Nanobody variants against a putative glucan synthesis protein

The target was a putative glucan synthesis protein from Flavobacteriales, possibly a single domain of it. Its site consisted mostly of loops and strands, mixing aromatic side chains with acidic ones.

Target sequence: MDKIIDKYLDEIITLDLNSRPIKIEPEMADKNADQYQEWNKWFPIKSTVTDKELQELEKEIGYKLPDSYKSFLKHKHFYEFYIAECSFCSHPVNTWRVELMKMIFNDYPSENLIETGRIPFASWSDWGLLCFDTTLKCENFEYPIVLWDHEVYDEFQLQYENFENMMIELAQEHEEQRG

Starting nanobody: QVQLVESGGGLVQPGGSLRLSCAASGFPEPFRRKAVMGWFRQAPGQGLEAVAAINNIFGSTYYADSVKGRFTISRDNSKNTLYLQMNSLRAEDTAVYYCAARYRPGYFGAGSIDYWGQGTLVTVSS

Backbone model:
């Protein structure tokens, strides 16, 4: 999984897609760049996420997270990361928890998602969400991943067996789209 | 600075057509390559509704179910202009239409929009 993450983060940098119109946290900024530019270039860094922080997050959301997803969160920080049509929640060094809590509780109808046991963690294209579905059978909290279409409030389509399987399949899908 | 300016609204009879335009300016190169652009609308007494979106990275389009088959979103990169072709208009399409942009890939919802146009009124009335 770490090799997949690094490969596609490197692609964002190679394609010069690693800039944003918002201030970059100093740890993730180009140290040689002028911080007053309109668009600020950022770089991924080794994650500073701790197991204690993850345990606190799990307590706040009311569910265990998959160990595979926790490994993802502990690998690298980034502002933007996407593979195929999956756009992951922003994961900045000092605000990653705030960004994820916003996605889970604030940005979408929580009564249809987290309150029914579906934990959103990424966007699908510009219309959908990928969610861990805690209502489906699994081993060791490695939940299946479902796709939610915002036009169909009560329906979730099974998309991936678990997070690690999803990362492998996303890489395959991304390479197929390159042609 | 990114600016979005809509035009093309007006009064039209049911069954008629309108084409909305959104002239965009102030685009740095990274924005043009990764932005999601689209249209929202707000009918009187209603909330904002996402109508259509087009994604530069994925090359995909989104349409609300209420407009599928009737509306077509497109863009002309040489003119930095987004279009919404609205055919077979109905009274329930009456709304203020807003051009909107998100600077990066992701879900195109009202809370995720970085830049808004001023809006253009479309009235469908017999």
């Amino acid at each position: 999984m770490d090799k997949i993450i690094d490969k596609y983060l490197d692609e964002i940098i190679t394609l010069d897609l690693n800039s944003r119109p918002i201030k970059i946290e100093p740890e993730m900024a180009d140290k040689n760049a002028d911080q007053y530019q309109e668009w600020n270039k950022w770089f991924p860094i080794k994650s500073t996420v701790t197991d204690k922080e993850l345990q606190e997050l799990e307590k706040e959301i009311g569910y265990k997270l998959p160990d595979s997803y926790k490994s993802f969160l502990k690998h690298k920080h980034f502002y933007e990361f996407y593979i195929a049509e999956c756009s992951f929640c922003s994961h900045p060094v000092n605000t990653w928890r705030v960004e994820l809590m916003k996605m889970i509780f604030n940005d979408y109808p929580s009564e249809n998602l987290i309150e029914t046991g579906r934990i959103p963690f990424a966007s699908w294209s510009d219309w959908g969400l990928l969610c861990f579905d805690t209502t489906l059978k699994c081993e060791n909290f490695e939940y299946p991943i479902v796709l939610w279409d915002h036009e169909v409030y009560d329906e979730f389509q099974l998309q991936y067996e678990n997070f690690e399987n999803m990362m492998i399949e996303l890489a395959q899908e991304h390479e197929e789209q390159r042609g | 600075q990114v600016q979005l300016v809509e035009s093309g609204g007006g009064l039209v009879q049911p069954g008629g057509s309108l084409r909305l335009s959104c002239a965009a300016s102030g685009f740095p190169e990274p924005f043009r390559r990764k932005a999601v652009m689209g249209w929202f609308r707000q009918a009187p007494g209603q909330g904002l509704e996402a109508v259509a979106a087009i994604n530069n990275i994925f090359g995909s389009t989104y349409y609300a179910d209420s407009v599928k088959g009737r509306f077509t979103i497109s863009r002309d990169n040489s003119k930095n202009t987004l279009y919404l072709q609205m055919n077979s208009l109905r009274a329930e399409d009456t709304a203020v239409y807003y051009c909107a942009a998100r600077y990066r890939p992701g879900y195109f919802g009202a809370g995720s929009i970085d830049y808004w146009g001023q809006g253009t009124l479309v009235t469908v009335s017999s």

Numbering is sequential along each chain and follows no antibody scheme. All structures and effects on binding were computational predictions, and none was measured.

At the start, the binder's CDR1 lay against target Leu17 and Trp39, CDR2 stretched from target Ala84 to Glu151, and CDR3 reached both areas. Each trial was made from, and compared with, the current lead, initially this starting design. All mutations were in the binder.

Trial 1 made Gly106Asn in CDR3. One would expect this variant to bind far more weakly than the current lead. The glycine had just grazed target Ser87, Ser123, Ser125 and Asp126, and with asparagine the nanobody could not be placed reliably. There may have been too little room for a side chain.

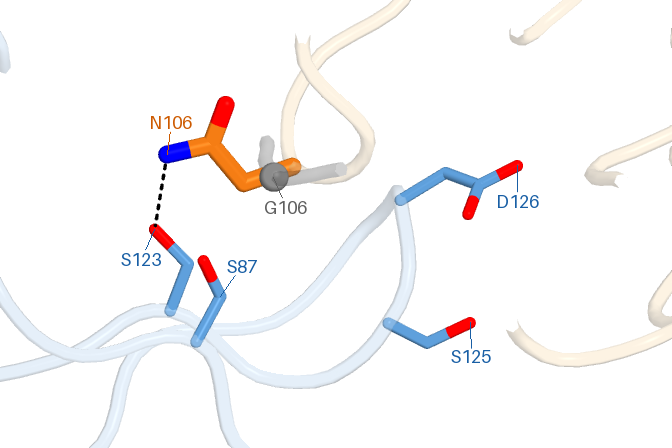
Gly106Asn is shown with the old residue in gray, the new in orange, and target Ser87, Ser123, Ser125 and Asp126 in blue. The close-ups each come from a single predicted structure, whose polar contacts are dashed; some don't hold up in repeat predictions, and the text doesn't count them.

Trial 2 combined Arg33Tyr and Tyr107Asp. Predicted binding was severely impaired, with no dependable pose. In CDR1, Arg33 had hydrogen-bonded to the backbone of target Leu15 and rested on Leu17. In CDR3, Tyr107 had nestled against target Tyr108, Trp127 and His150. Aspartate would be a poor partner for those rings, though either mutation could have been responsible.

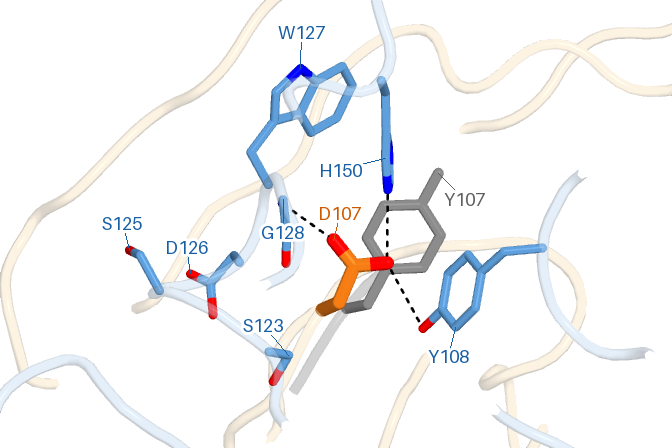
Tyr107Asp is shown with target Tyr108, Asp126, Trp127 and His150.

Trial 3 paired Ser60His with Gly106Asp. In this variant, the modelled association was much weaker than in the current lead, and its geometry was uncertain. Ser60 in CDR2 had hydrogen-bonded to target Ser125. Both mutations added bulk, and the aspartate may also have been repelled by target Asp126.

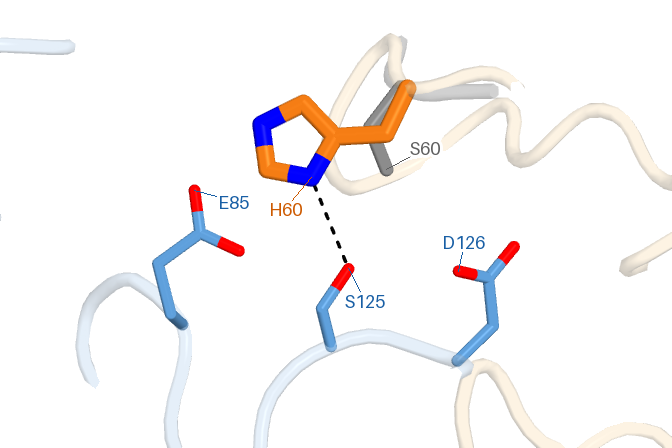
Ser60His is shown with target Glu85, Ser125 and Asp126.

In trial 4, Phe58Val with Phe108Asn greatly weakened predicted binding and gave no convincing complex. Phe58 in CDR2 had covered target Ala84, Glu85 and Ser125, a surface valine would struggle to span. Binder Phe108 had made a main-chain hydrogen bond to the backbone of target Asp126. Asparagine could in principle keep that bond, so its share of the loss was unclear.

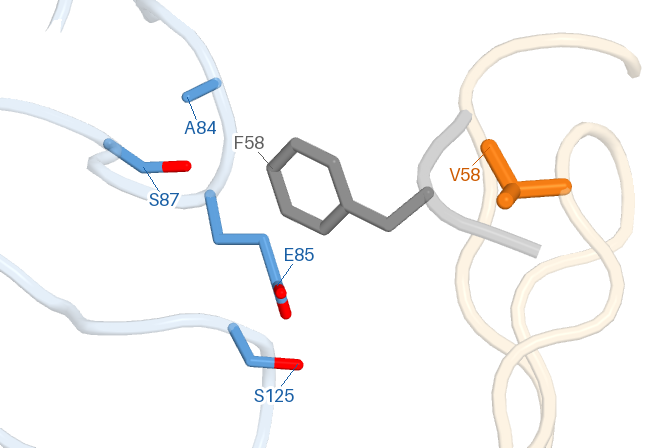
Phe58Val is overlaid on the earlier pose beside target Ala84, Glu85, Ser87 and Ser125.

Trial 5 checked Phe31Tyr and Tyr107Ser in silico; the pair looked like a major downgrade, without a settled pose. Phe31 in CDR1 had leaned on target Trp39, and its mutation added a hydroxyl. Serine at binder position 107 removed the ring that met target Tyr108, Trp127 and His150, a plausible cause that was not tested alone.

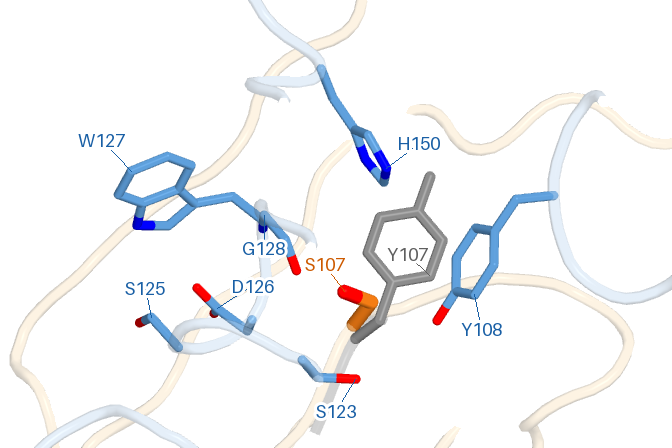
Tyr107Ser is shown with target Tyr108, Ser123, Trp127 and His150.

Trial 6 put Tyr103Phe and Pro105Phe into CDR3: a large predicted impairment. Tyr103 had lain against target Arg20, Pro21 and Trp39 and hydrogen-bonded to Arg20, while Pro105 had met target Tyr82. The variant could not be positioned with confidence. Losing the hydroxyl, or exchanging a compact, rigid proline for a bulky ring, may have disturbed the loop's fit.

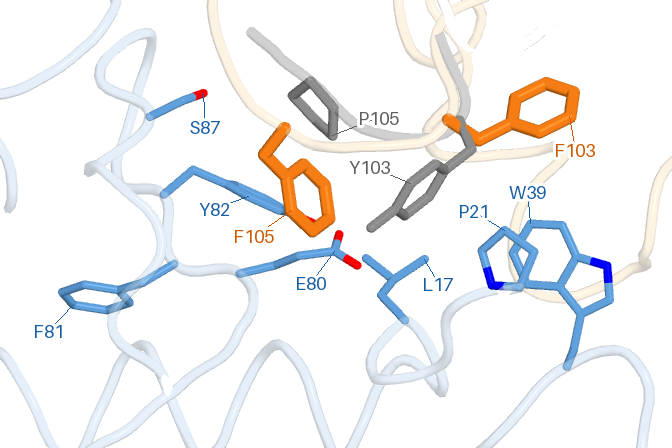
Tyr103Phe and Pro105Phe are overlaid on the earlier pose near target Pro21, Trp39 and Tyr82.

Trial 7 introduced Arg32Pro in CDR1 and Gly109Leu in CDR3. One would expect far weaker binding than with the current lead. Neither original residue touched the target consistently, and no reliable pose emerged, so contacts did not explain the result. Adding proline or removing glycine might have restricted the loops' shapes.

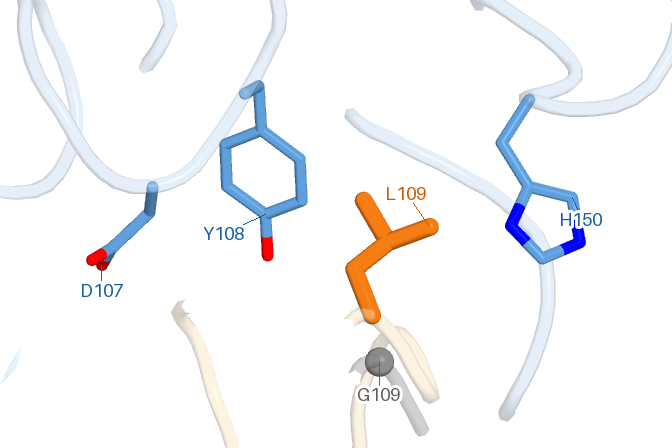
Gly109Leu is shown with target Asp107, Tyr108 and His150.

Trial 8 combined Tyr62Trp and Tyr107Phe. Predicted binding improved, and the variant became the current lead. In CDR2, Trp62 gave up the tyrosine's hydrogen bonds to target His150 and Glu151, but packed against both and against Trp127. Binder Phe107 kept target Tyr108, Trp127 and His150 as neighbours and added Gly128, although its backbone hydrogen bond to Ser123 was absent from this model. The patch seemed to reward ring packing more than hydroxyls, but neither mutation could be credited alone.

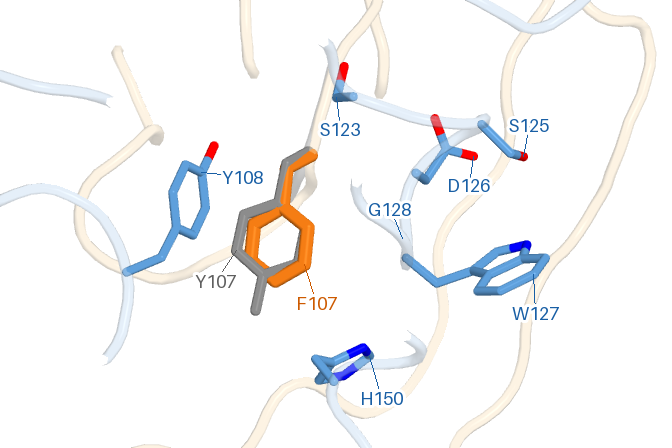
Tyr107Phe is shown with target Tyr108, Trp127, Gly128 and His150.

Trial 9 made Tyr115Ile in CDR3. The variant's computed hold on the target was far weaker than the current lead's, with no trustworthy pose. Tyr115 had only brushed target Pro21 and Trp39, too little to explain the loss. Its ring may instead have supported the binder's own loop.

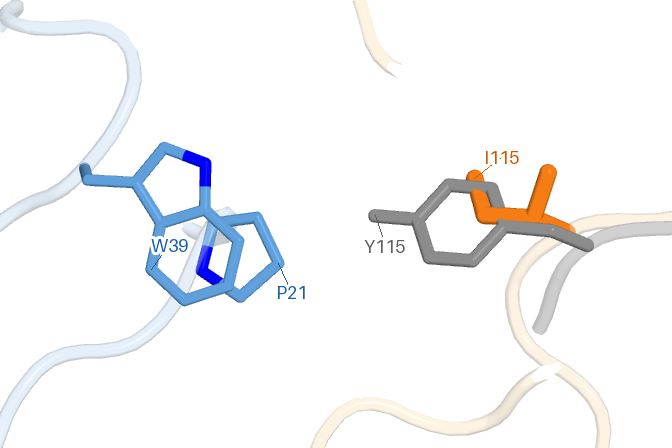
Tyr115Ile is shown with target Pro21 and Trp39.

In trial 10, Phe31Val greatly strengthened predicted binding and joined Trp62 and Phe107 in the current lead. Valine still touched target Trp39, while binder Phe27 gained contact with Trp39 and binder Pro30 with target Asp16. Elsewhere, binder Trp62 lost its packing against target Glu151. The smaller hydrophobic side chain probably let the rest of CDR1 settle closer to the target.

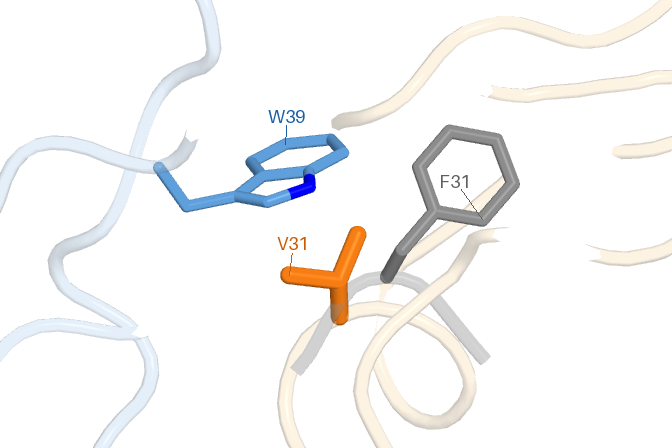
Phe31Val is shown with target Trp39.

Trial 11 checked Pro105Val and Phe107Tyr in silico; they looked like a downgrade and were not kept. Valine touched target Tyr82 as proline had. Tyrosine retained its aromatic neighbours but lost target Gly128 and the backbone hydrogen bond to Ser123, which was present again in the current lead. Binder Ala53 also lost contact with target Asp126. The hydroxyl may have fitted poorly, though valine could have contributed.

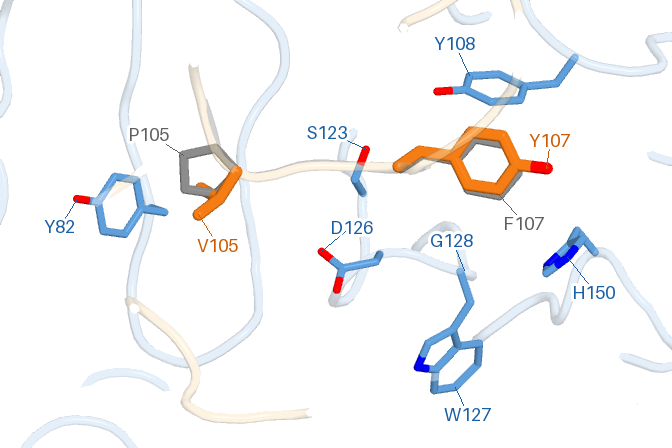
Pro105Val and Phe107Tyr are shown with target Tyr82, Tyr108, Trp127 and Gly128.

Trial 12 paired Pro105Val with Phe108Arg: a severe predicted impairment, leaving the pose unresolved. Binder Phe108 had packed against target Asp126 as well as bonding to its backbone. Arginine might seem a natural partner for aspartate, but any attraction evidently failed to offset the replacement of the ring and of the proline beside target Tyr82.

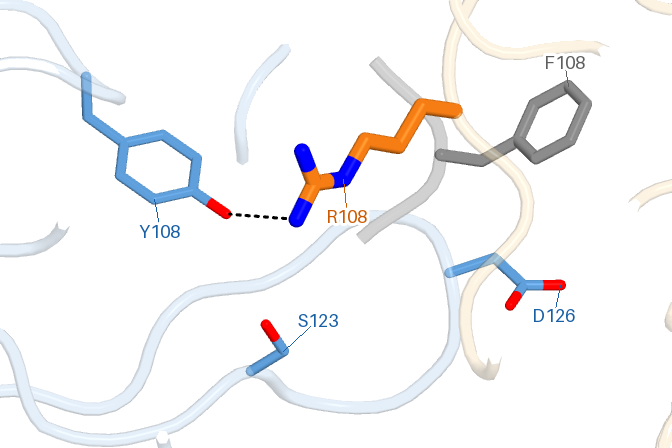
Phe108Arg is shown with target Tyr108, Ser123 and Asp126.

Trial 13 made Ala53Pro and Ser60Thr in CDR2. One would expect this variant to bind about as tightly as the current lead, which was retained. Proline preserved alanine's contact with target Asp126. Ser60 had by now only skimmed the target, and threonine made no lasting contact. Binder Trp62 gained a hydrogen bond to target Asp126 while binder Phe58 lost target Ala84, changes that may have cancelled.

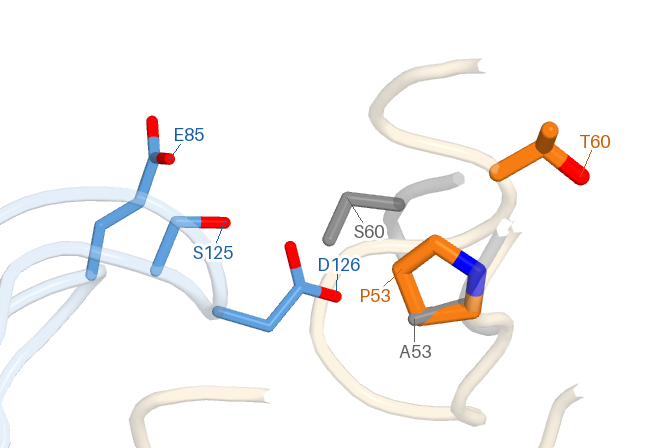
Ala53Pro and Ser60Thr are shown with target Glu85, Ser125 and Asp126.

Trial 14 introduced Gly26Val in CDR1. Modelled binding was heavily impaired, and no credible complex resulted. The glycine's glancing contact with target Trp39 did not account for this. The loop may have needed a backbone conformation that branched valine adopts poorly.

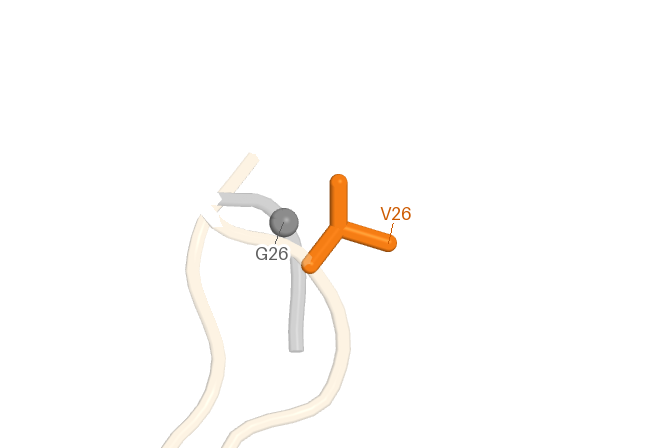
Gly26Val is overlaid on the earlier pose, with no target residue near enough to draw.

Trial 15 made Phe107Glu. In this variant, predicted binding was far weaker than in the current lead, without a dependable pose. The phenyl ring had sat among target Tyr108, Trp127, Gly128 and His150. Glutamate presumably sacrificed that packing and brought a negative charge near target Asp126. Here a change at position 107 was enough by itself to cause the loss.

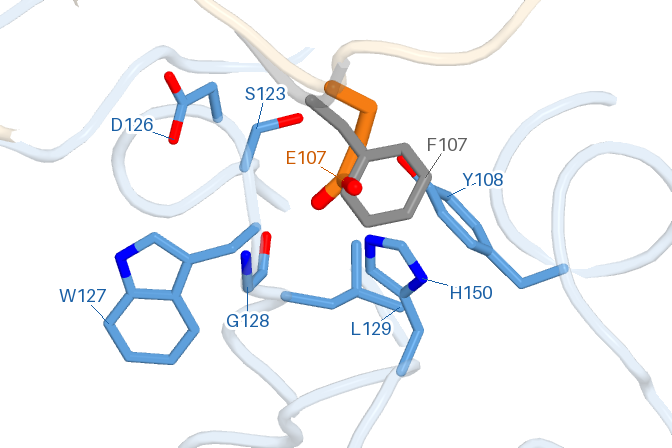
Phe107Glu is shown with target Tyr108, Asp126, Trp127, Gly128 and His150.

In trial 16, Trp62Gln with Gly106Thr sharply weakened computed binding and left the nanobody's placement uncertain. Glutamine removed the ring lying against target Trp127 and His150, and threonine added bulk near target Ser123 and Asp126. As with asparagine and aspartate at binder position 106, crowding was plausible, but the two mutations could not be separated.

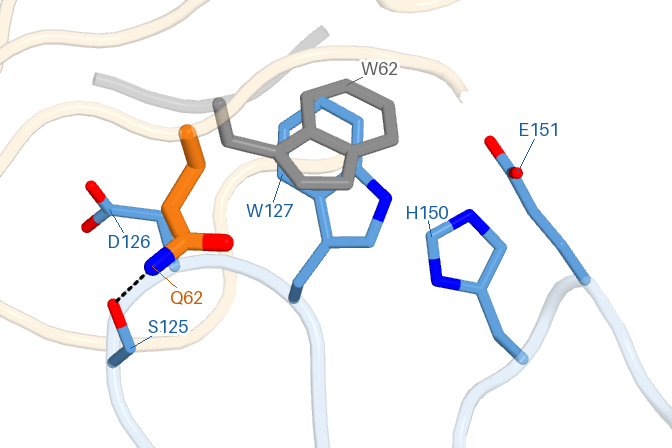
Trp62Gln is shown with target Trp127, His150 and Glu151.

Trial 17 checked Ser60Thr and Trp62Tyr in silico; they looked like a wash, and the current lead stayed. Threonine only grazed target Glu85 and Ser125. Tyrosine lost target His150 but packed against and hydrogen-bonded to Trp127. Binder Val36 and Asn55 replaced Ala53 in packing against target Asp126, and binder Ala50 reached target Trp127. Either aromatic residue appeared workable at position 62.

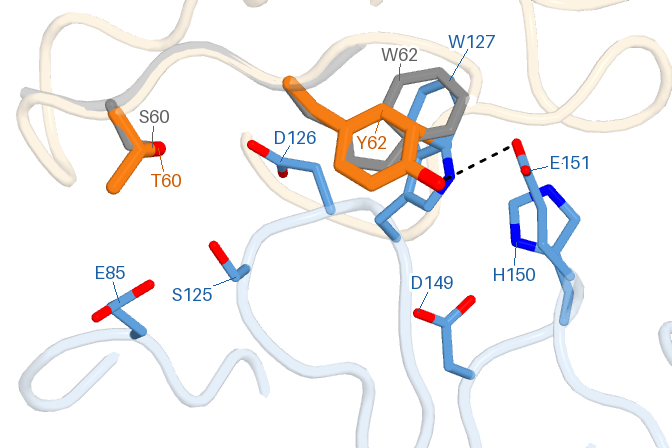
Ser60Thr and Trp62Tyr are shown with target Glu85, Ser125, Trp127 and His150.

Trial 18 made Ser60Gly: a probable wash by prediction, and not carried forward. Serine's faint contacts with target Glu85, Ser125 and Asp126 disappeared, as did the packing of binder Ala53 against Asp126. The serine side chain apparently contributed little in this background.

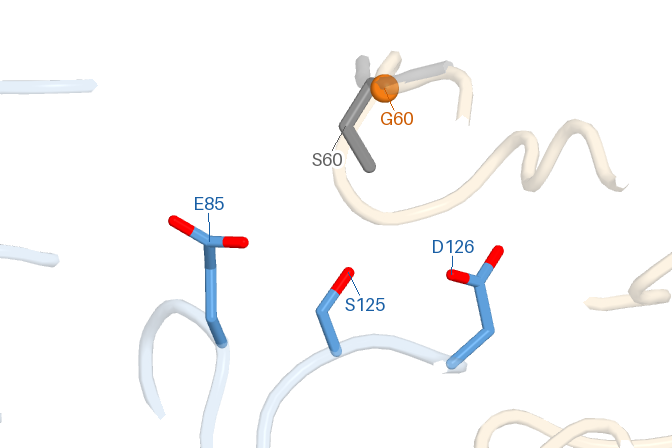
Ser60Gly is shown with target Glu85, Ser125 and Asp126.

The best design overall came from trial 10 and carried Phe31Val, Tyr62Trp and Tyr107Phe. It was predicted to bind far better than the start, with moderate confidence in the modelled interface.

Final nanobody: QVQLVESGGGLVQPGGSLRLSCAASGFPEPVRRKAVMGWFRQAPGQGLEAVAAINNIFGSTWYADSVKGRFTISRDNSKNTLYLQMNSLRAEDTAVYYCAARYRPGFFGAGSIDYWGQGTLVTVSS

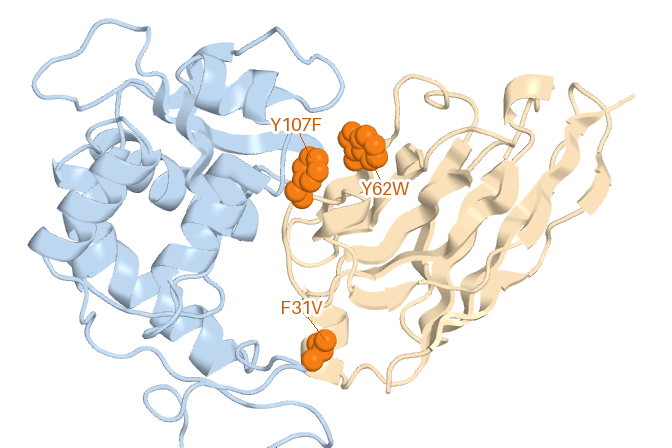
The final complex is shown with the target in pale blue, the binder in pale orange, and the side chains changed by Phe31Val, Tyr62Trp and Tyr107Phe as orange spheres.

The predictions favored aromatic packing around target Trp127 and His150, supplied by phenylalanine at binder position 107 and tryptophan or tyrosine at 62. Around target Trp39, they preferred compact valine to phenylalanine at binder position 31, the only gain traced to a single mutation, with binder Phe27, Pro28 and Tyr103 sharing that surface.

The favored interface also kept binder Arg33 and Lys34 bonded to the target backbone at Leu15, Leu17 and Ser19, with a salt bridge from Lys34 to target Glu80. Binder Phe58 covered target Ala84 and Glu85, Pro105 met target Tyr82, and Phe108 paired backbones with target Asp126, although none of these was tested alone.

Binder position 60 tolerated small residues: serine, threonine or glycine. The predictions argued against acidic or small polar residues at 107, against replacing Gly26 or Gly106, and against isoleucine for Tyr115. At those last three positions, light contact with the target did not mean that the residue was free to change.